Researcher: The target is a ribbon-helix-helix domain-containing protein from Elstera.

Target sequence: MPTHPDTRPPRRASPLLSDSTLRCQTVRIGTRRTSLRLEPEMWDALETITRLTGRSLPQVMTDIDLYRQQSSLTSAVRVVILKFFRAAALDSAAPPTHWLDSAIRPPRATPPERQRA

Starting nanobody, numbered sequentially: QVKLEESGGGSVQTGGSLRLTCAASGRTDSNIYMGWFRQAPGKEREFVSGINLIIGPTGYADSVKGRFTISRDNAKNTVDLQMNSLKPEDTAIYYCAAQTKGGAMNDPSDYDYWGQGTQVTVSS

A model of the two together, with the target as the first chain:
């Protein structure tokens, strides 16, 4: 064993919170709070949704929780994110609140020829 | 809080091209959409093109699809409208507009800020 002092760099500070791809945040749903674990890209997507729609994160999460039925909250959130950006790509002229509402709510029948009128 | 200034208008013959520029200044970090609208004499103001500044999608009125292209330059806070294959029916005052709230891209009532307009005249 070498007698030279071991000068290996100090181990990085314990980054245990960063060992997972999931980031935990506390969110408000109605009058309660819950912890939600999502990938950083999903948290970024939620922030983009709030900026585009003008709705707060608690408002968005409350609506997702209301309509998710038997899905877990985490699963419902990921599906809403997917549907929101799919709607943005397919119907880019519609208001972002329309993209969000269609992502959260069950589909409703609409007349195909009178989309806005 | 947002000021918009159009430039690049003028007169061209049918089939010609023009490039309009909208320069945004002030509190531009709150803009969600920027777009172009036009108003011909005796007609209502109509949507031409728009861009979502947050996620990138663009939109066009059917009458200009394939001929007009909207693009942005984040460094200069500008949005351009390249107008190719111009027709006499494209003659109008063109207005730049911005939304700070997420409304419809193509509804002028959802836009908070407007430029003074620039004339585009296309002669036969």
């Amino acid at each position: 064993m070498p007698t030279h002092p071991d000068t290996r760099p100090p181990r990085r500070a314990s980054p245990l919170l960063s060992d997972s791809t999931l980031r935990c945040q506390t969110v408000r749903i109605g009058t309660r709070r819950t912890s939600l674990r999502l990938e950083p890209e999903m948290w970024d997507a939620l922030e983009t949704i709030t900026r585009l729609t003008g709705r707060s994160l608690p408002q968005v999460m409350t609506d997702i929780d209301l309509y998710r039925q038997q899905s877990s909250l985490t699963s419902a959130v990921r599906v809403v994110i997917l549907k929101f950006f799919r709607a943005a790509a397919l119907d880019s002229a519609a208001p972002p609140t329309h993209w969000l509402d269609s992502a959260i709510r069950p589909p409703r029948a609409t007349p195909p020829e009178r989309q806005r009128a | 809080q947002v000021k918009l200034e159009e430039s690049g208008g003028g007169s061209v013959q049918t089939g010609g091209s023009l490039r309009l520029t909208c320069a945004a200044s002030g509190r531009t970090d709150s803009n969600i959409y920027m777009g172009w609208f036009r108003q011909a004499p005796g007609k209502e103001r109509e949507f031409v093109s728009g861009i979502n500044l947050i996620i990138g999608p663009t939109g066009y009125a059917d009458s200009v699809k394939g001929r007009f292209t909207i693009s942005r330059d984040n460094a200069k806070n500008t949005v351009d409208l390249q107008m190719n294959s111009l027709k006499p029916e494209d003659t109008a005052i063109y207005y730049c507009a911005a939304q700070t709230k997420g409304g419809a891209m193509n509804d002028p009532s959802d836009y908070d800020y407007w430029g003074q307009g620039t004339q585009v005249t296309v002669s036969s």

All structures and binding effects discussed here come from computation rather than measurement.

What happens when the binder takes Tyr33Phe and Pro57Gln?

Modeller: Tyr33 in CDR1 rests on the target's Pro96, and Pro57 in CDR2 grazes its Ala88 and Ser92. The pair is predicted to be very damaging, leaving no reliable pose. A polar glutamine may suit that partly nonpolar spot poorly, but the change at 33 could also be responsible.

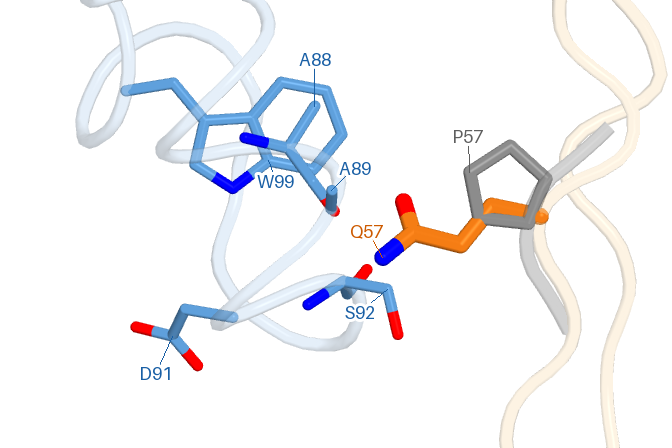
Pro57Gln overlaid on the starting pose near target Ala88, Ser92 and Trp99, with the old side chain gray, the new one orange and target residues blue. Only one of the repeated predictions is pictured each time, with dashes for its possible hydrogen bonds; the text goes by what most predictions agree on, which may be fewer bonds.

Researcher: What about Pro57Val with Pro108Ala?

Modeller: Pro57 has those same light contacts, while Pro108 in CDR3 has no lasting one. This variant is expected to help binding and becomes the reference. Val57 settles against the target's Ser92, although binder Ile32 loosens its hold on target Leu52. Ala108 stays off the interface, so valine's compact, branched side chain is the likelier contributor.

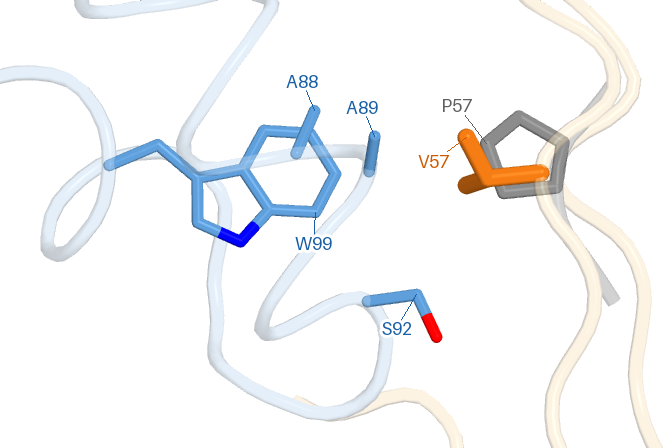
Pro57Val beside target Ala88, Ala89, Ser92 and Trp99.

Researcher: In CDR1, Asp29 now only brushes the target's Arg51, and Asn31 has no steady partner. How do Asp29Ser and Asn31Leu fare?

Modeller: Together they are predicted to boost binding, and both are carried forward. Ser29 hydrogen-bonds to Arg51 through a backbone contact, while Leu31 finds no partner. The starting design had such a bond with aspartate, so any benefit may come from how the loop sits.

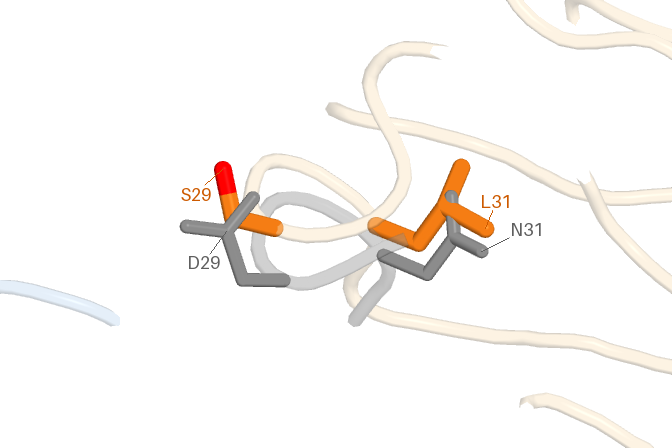
Asp29Ser and Asn31Leu, with no target residue close enough to draw.

Researcher: And Ile32Leu with Ile55Leu?

Modeller: Ile32 skims the target's Arg51 and Leu52, and Ile55 in CDR2 lies against its Leu52 and Trp99. The swaps are predicted to be tolerated, with no clear gain, so the reference stands. Leu32 remains peripheral, Leu55 additionally reaches target Phe85, and binder Tyr33 regains its packing on Pro96. The hydrophobic patch around position 55 appears to accept either isomer.

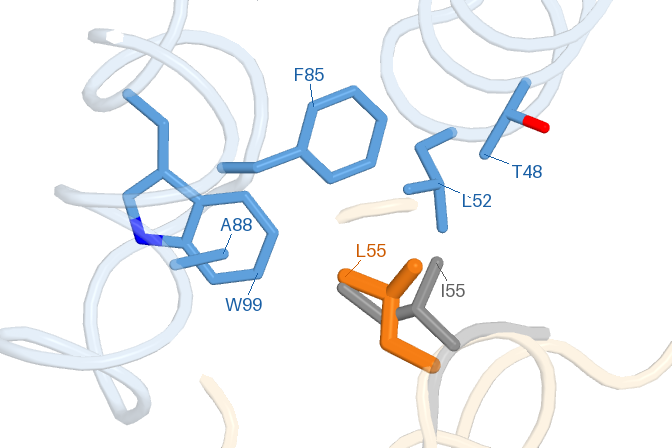
Ile55Leu among target Thr48, Leu52, Phe85, Ala88 and Trp99.

Researcher: Thr58 makes a backbone hydrogen bond with the target's Ser92, and Gly103 in CDR3 lies lightly along its Ala94, Pro95 and Pro96. What do Thr58Asp and Gly103Asn do?

Modeller: They are expected to hurt binding badly, and no dependable complex emerges. Asparagine may crowd the prolines where glycine needed no room, or aspartate may bring an unpartnered charge to the interface.

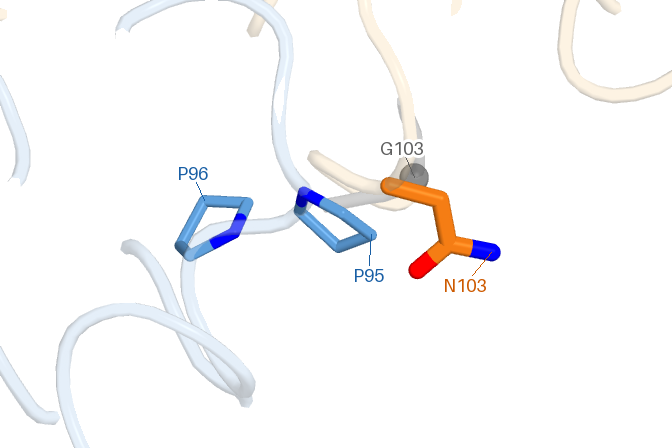
Gly103Asn overlaid on the reference pose by target Pro95 and Pro96.

Researcher: Suppose the mutations are Ile32Phe and Gly102Asn.

Modeller: Ile32 sits at the fringe of the target's Arg51 and Leu52, and Gly102 just reaches its Leu52, Pro95 and Pro96. Predicted binding diminishes sharply, with the binder's placement left uncertain. Both mutations add bulk near Leu52, and the rigid phenyl ring may be especially hard to fit, though neither is seen alone.

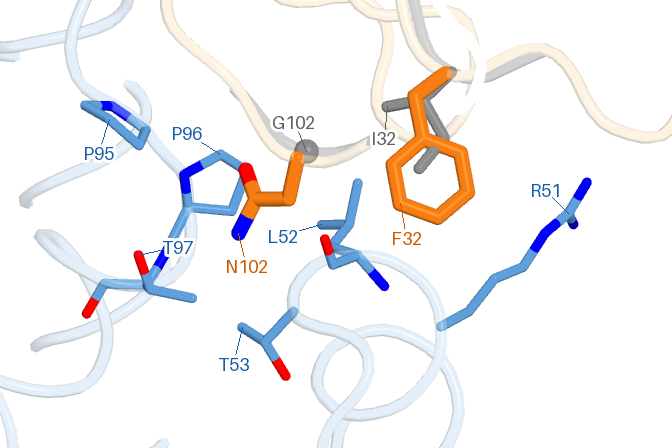
Gly102Asn and Ile32Phe overlaid on the reference pose near target Arg51, Leu52, Pro95 and Pro96.

Researcher: Ile54 leans on the target's Arg51 and Leu52, and Ala104 on its Pro95. What comes of Ile54Thr and Ala104Thr?

Modeller: The combination is predicted to be severely damaging and gives no trustworthy pose. Each mutation puts a hydroxyl into a nonpolar contact. Burying a hydroxyl without a hydrogen-bond partner is costly, which could explain trouble at either site.

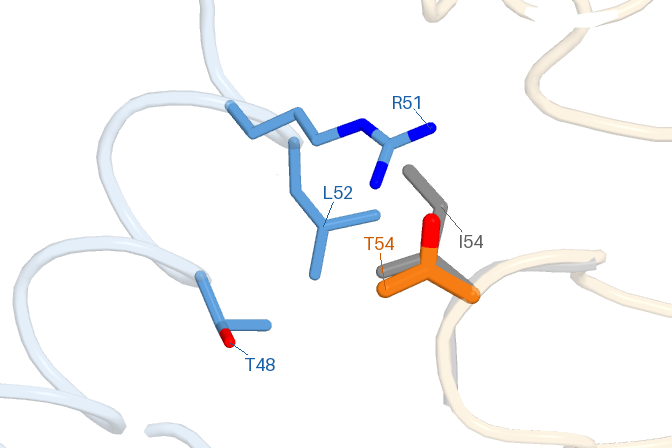
Ile54Thr overlaid on the reference pose beside target Thr48, Arg51 and Leu52.

Researcher: How about Ala104Pro with Asn106Leu?

Modeller: These CDR3 residues press against the target's Pro95 and Ala93, respectively. Replacing them is expected to hurt a great deal, and the complex no longer takes a definite shape. Proline restricts the backbone and could distort the neighbouring Met105, whose main chain hydrogen-bonds to that of Ala93. Leucine's share is unknown.

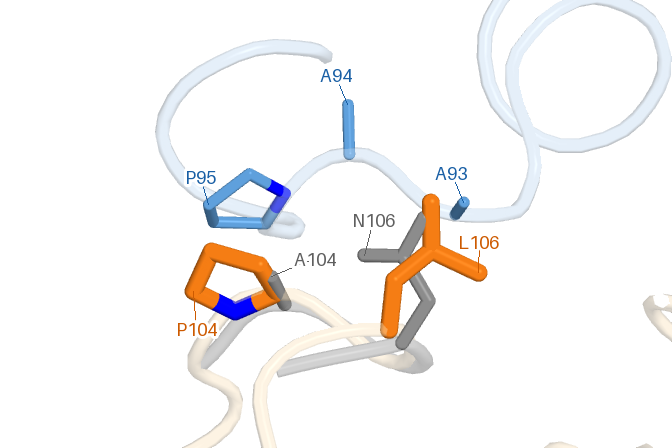
Ala104Pro and Asn106Leu overlaid on the reference pose along target Ala93, Ala94 and Pro95.

Researcher: Besides that bond, Met105 nestles against the target's Ser92 and Ala93, while Ser29 has its backbone bond with Arg51. What follows from Ser29Asp and Met105Lys?

Modeller: Binding is predicted to diminish greatly, without a credible pose. Aspartate at 29 was compatible with the earlier complexes, so suspicion falls on lysine, which brings a positive charge to an uncharged stretch of the target.

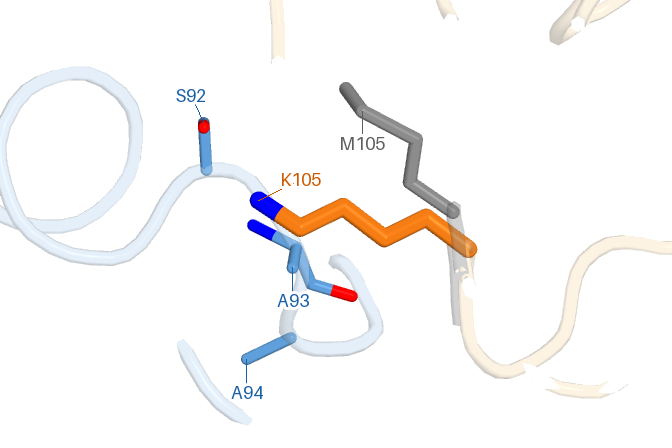
Met105Lys overlaid on the reference pose near target Ser92, Ala93 and Ala94.

Researcher: What is the effect of Ile55Thr and Gly59Leu in CDR2?

Modeller: Ile55 covers the target's Leu52 and Trp99, and Gly59 makes glancing contact with its Ser92. This variant is predicted to be highly damaging, with no settled binding position. Threonine is smaller and more polar than isoleucine and probably covers the hydrophobic patch poorly, though Leu59 may contribute.

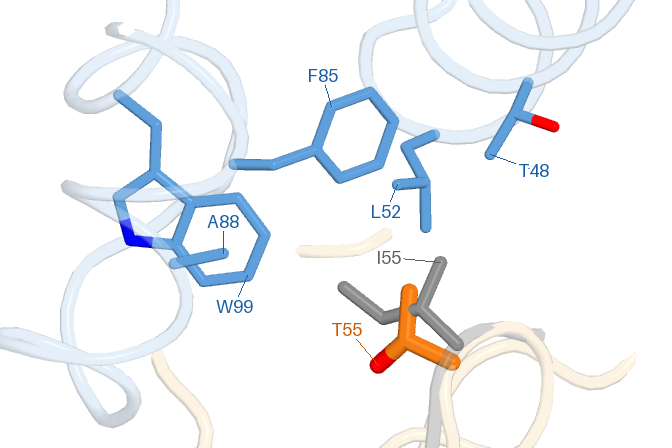
Ile55Thr overlaid on the reference pose among target Leu52, Phe85, Ala88 and Trp99.

Researcher: And Tyr33Thr with Gly59Phe?

Modeller: In the reference, Tyr33 only skirts the target's Ser92, Ala94, Pro96 and Trp99, and Gly59 grazes Ser92. The pair is predicted to be strongly advantageous and becomes the new reference. Phe59 lies against target Ala93, while Thr33 has no regular contact. Binder Thr58 loses its hydrogen bond with Ser92, and Met105 its packing there. The new ring plausibly adds useful nonpolar contact, and removing tyrosine may let the surfaces settle together, but the credit cannot be divided.

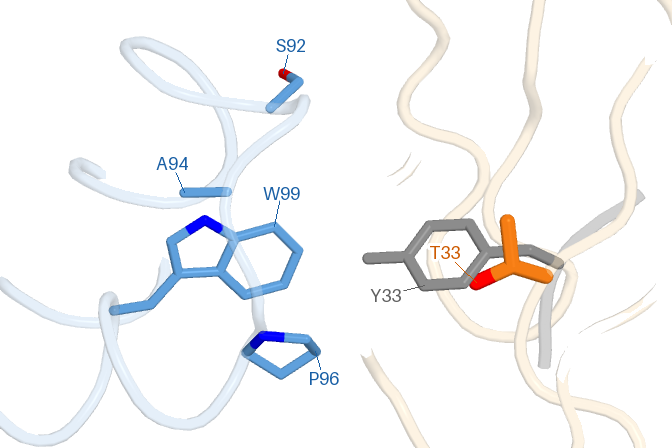
Tyr33Thr near target Ser92, Ala94, Pro96 and Trp99.

Researcher: Ser29 now touches the target's Arg51 only faintly, and Gly103 runs lightly along Ala93 to Pro96. What about Ser29Leu and Gly103Leu?

Modeller: They are expected to hurt binding substantially. Leu29 loses steady contact, and Leu103 merely brushes Pro95 and Pro96, no longer reaching Ala93 or Ala94. A side chain at 103 may hold CDR3 away from this target loop.

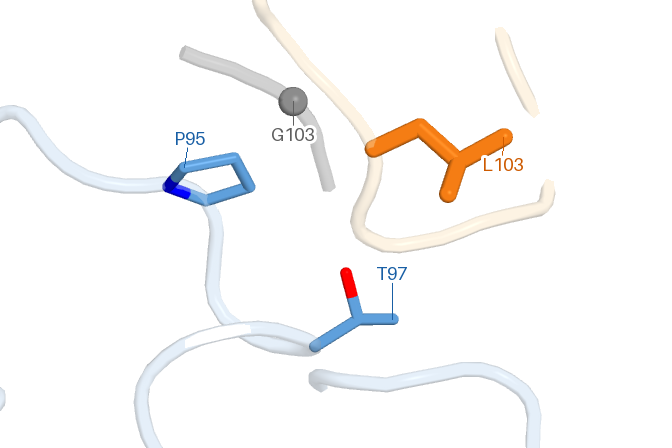
Gly103Leu beside target Pro95 and Thr97.

Researcher: How do Ile55Gly and Gly103Ser compare?

Modeller: Ile55 still sits on the target's Leu52 and Trp99, and Gly103 beside Ala93 to Pro96. A steep fall in binding is predicted, and the pose becomes unreliable. Glycine at 55 removes the hydrophobic side chain entirely, which might be enough by itself. Even serine could also be too large at 103.

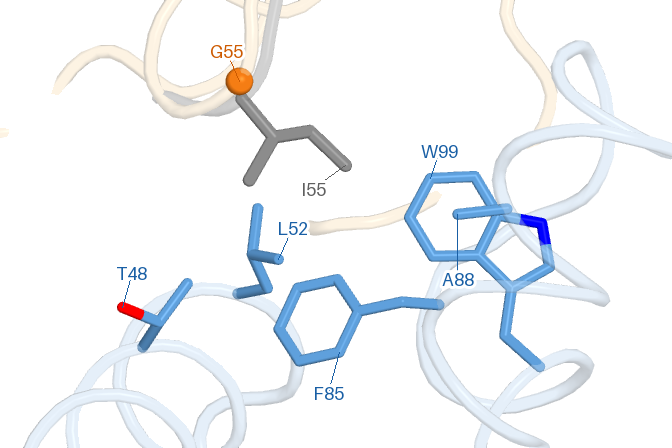
Ile55Gly overlaid on the reference pose by target Leu52, Phe85 and Trp99.

Researcher: Phe59 rests on the target's Ala93, which Asn106 now just reaches. What happens with Phe59Tyr and Asn106Gly?

Modeller: This pair is predicted to diminish binding. Tyr59 keeps the Ala93 contact and binder Thr58 recovers its bond with Ser92, while Gly106 loses touch with the target. The contacts do not readily explain the decline. A more flexible CDR3 or a poorly placed tyrosine hydroxyl might.

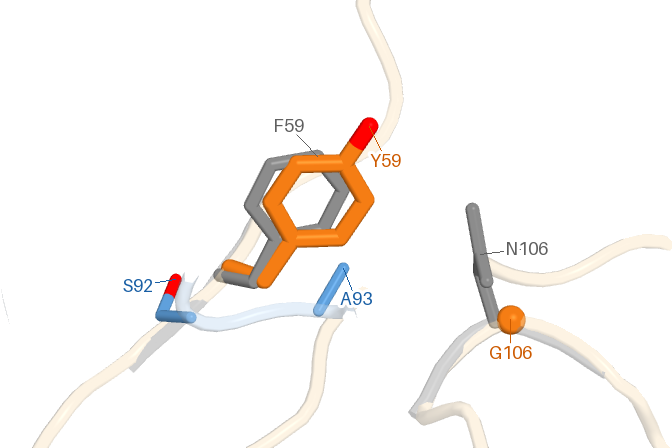
Phe59Tyr and Asn106Gly near target Ser92 and Ala93.

Researcher: What do Ile54Val and Gly102Asp bring?

Modeller: Ile54 packs against the target's Arg51 and Leu52, and Gly102 borders its Leu52, Pro95 and Pro96. The mutations are predicted to be tolerated, leaving binding about level, and are not carried forward. Val54 keeps both contacts, suggesting a smaller nonpolar residue suffices. Asp102 leans on target Thr97 and hydrogen-bonds to its side chain and backbone, perhaps only repaying the cost of stripping water from the carboxylate.

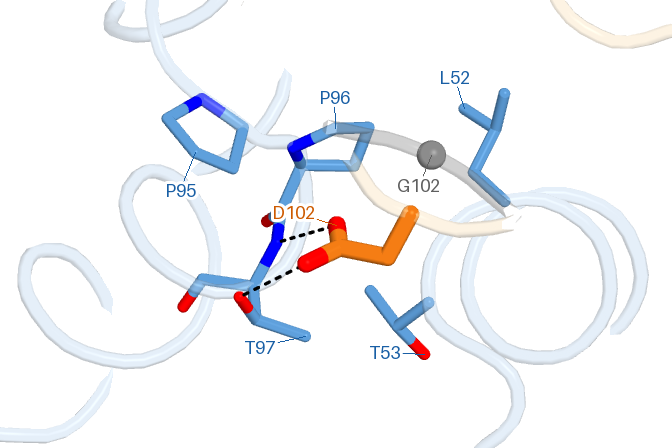
Gly102Asp beside target Leu52, Pro95, Pro96 and Thr97.

Researcher: And Phe59Leu with Gly102Pro?

Modeller: Phe59 has its contact with the target's Ala93, and Gly102 its faint ones with Leu52, Pro95 and Pro96. The variant is expected to hurt binding. Leu59 still meets Ala93 and Pro102 packs against target Thr53 and Thr97, but binder Met105 no longer packs on Ala93. Proline may reshape CDR3, or leucine may be a poor substitute for the flat ring.

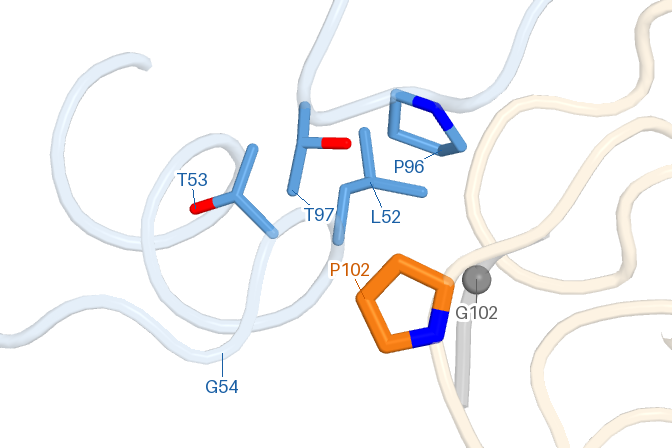
Gly102Pro near target Leu52, Thr53, Pro96 and Thr97.

Researcher: Which design comes out best overall?

Modeller: The one carrying Asp29Ser, Asn31Leu, Tyr33Thr, Pro57Val, Gly59Phe and Pro108Ala. It is predicted to bind far better than the start, with a confidently modelled interface.

Its sequence is: QVKLEESGGGSVQTGGSLRLTCAASGRTSSLITMGWFRQAPGKEREFVSGINLIIGVTFYADSVKGRFTISRDNAKNTVDLQMNSLKPEDTAIYYCAAQTKGGAMNDASDYDYWGQGTQVTVSS

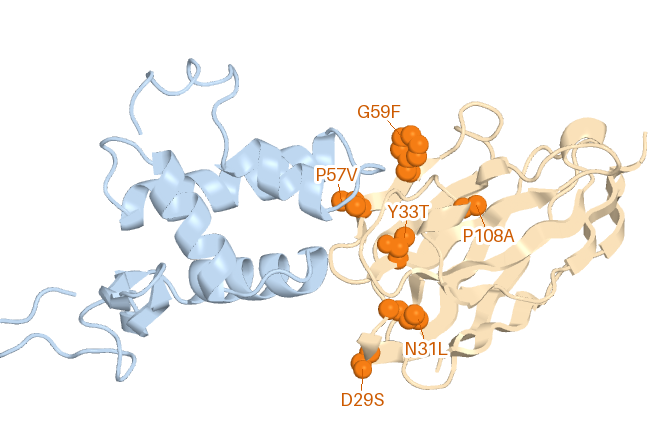
The final complex, with the target pale blue, the binder pale orange and side chains that differ from the start as orange spheres.

Researcher: What does this target want from a binder?

Modeller: The predictions favor mostly nonpolar contact from CDR2 and CDR3. On the target's helices, binder position 54 suits isoleucine or valine against Arg51 and Leu52, and 55 suits isoleucine or leucine against Leu52 and Trp99. Along the target's loop, they favor Val57 at Ser92, Phe59 at Ala93 together with a small Thr33, Ala104 at Pro95, and Met105 packing on Ala93 with a main-chain hydrogen bond.

Since the mutations all come in pairs, the cautions are inferences. The predictions argue against polar residues at 54, 55 and 57, glycine at 55, lysine at 105, proline at 102 or 104, and replacing Gly103, Ala104 or Asn106. They also show that extra contacts, such as those of Leu55 or Asp102, need not improve modelled binding.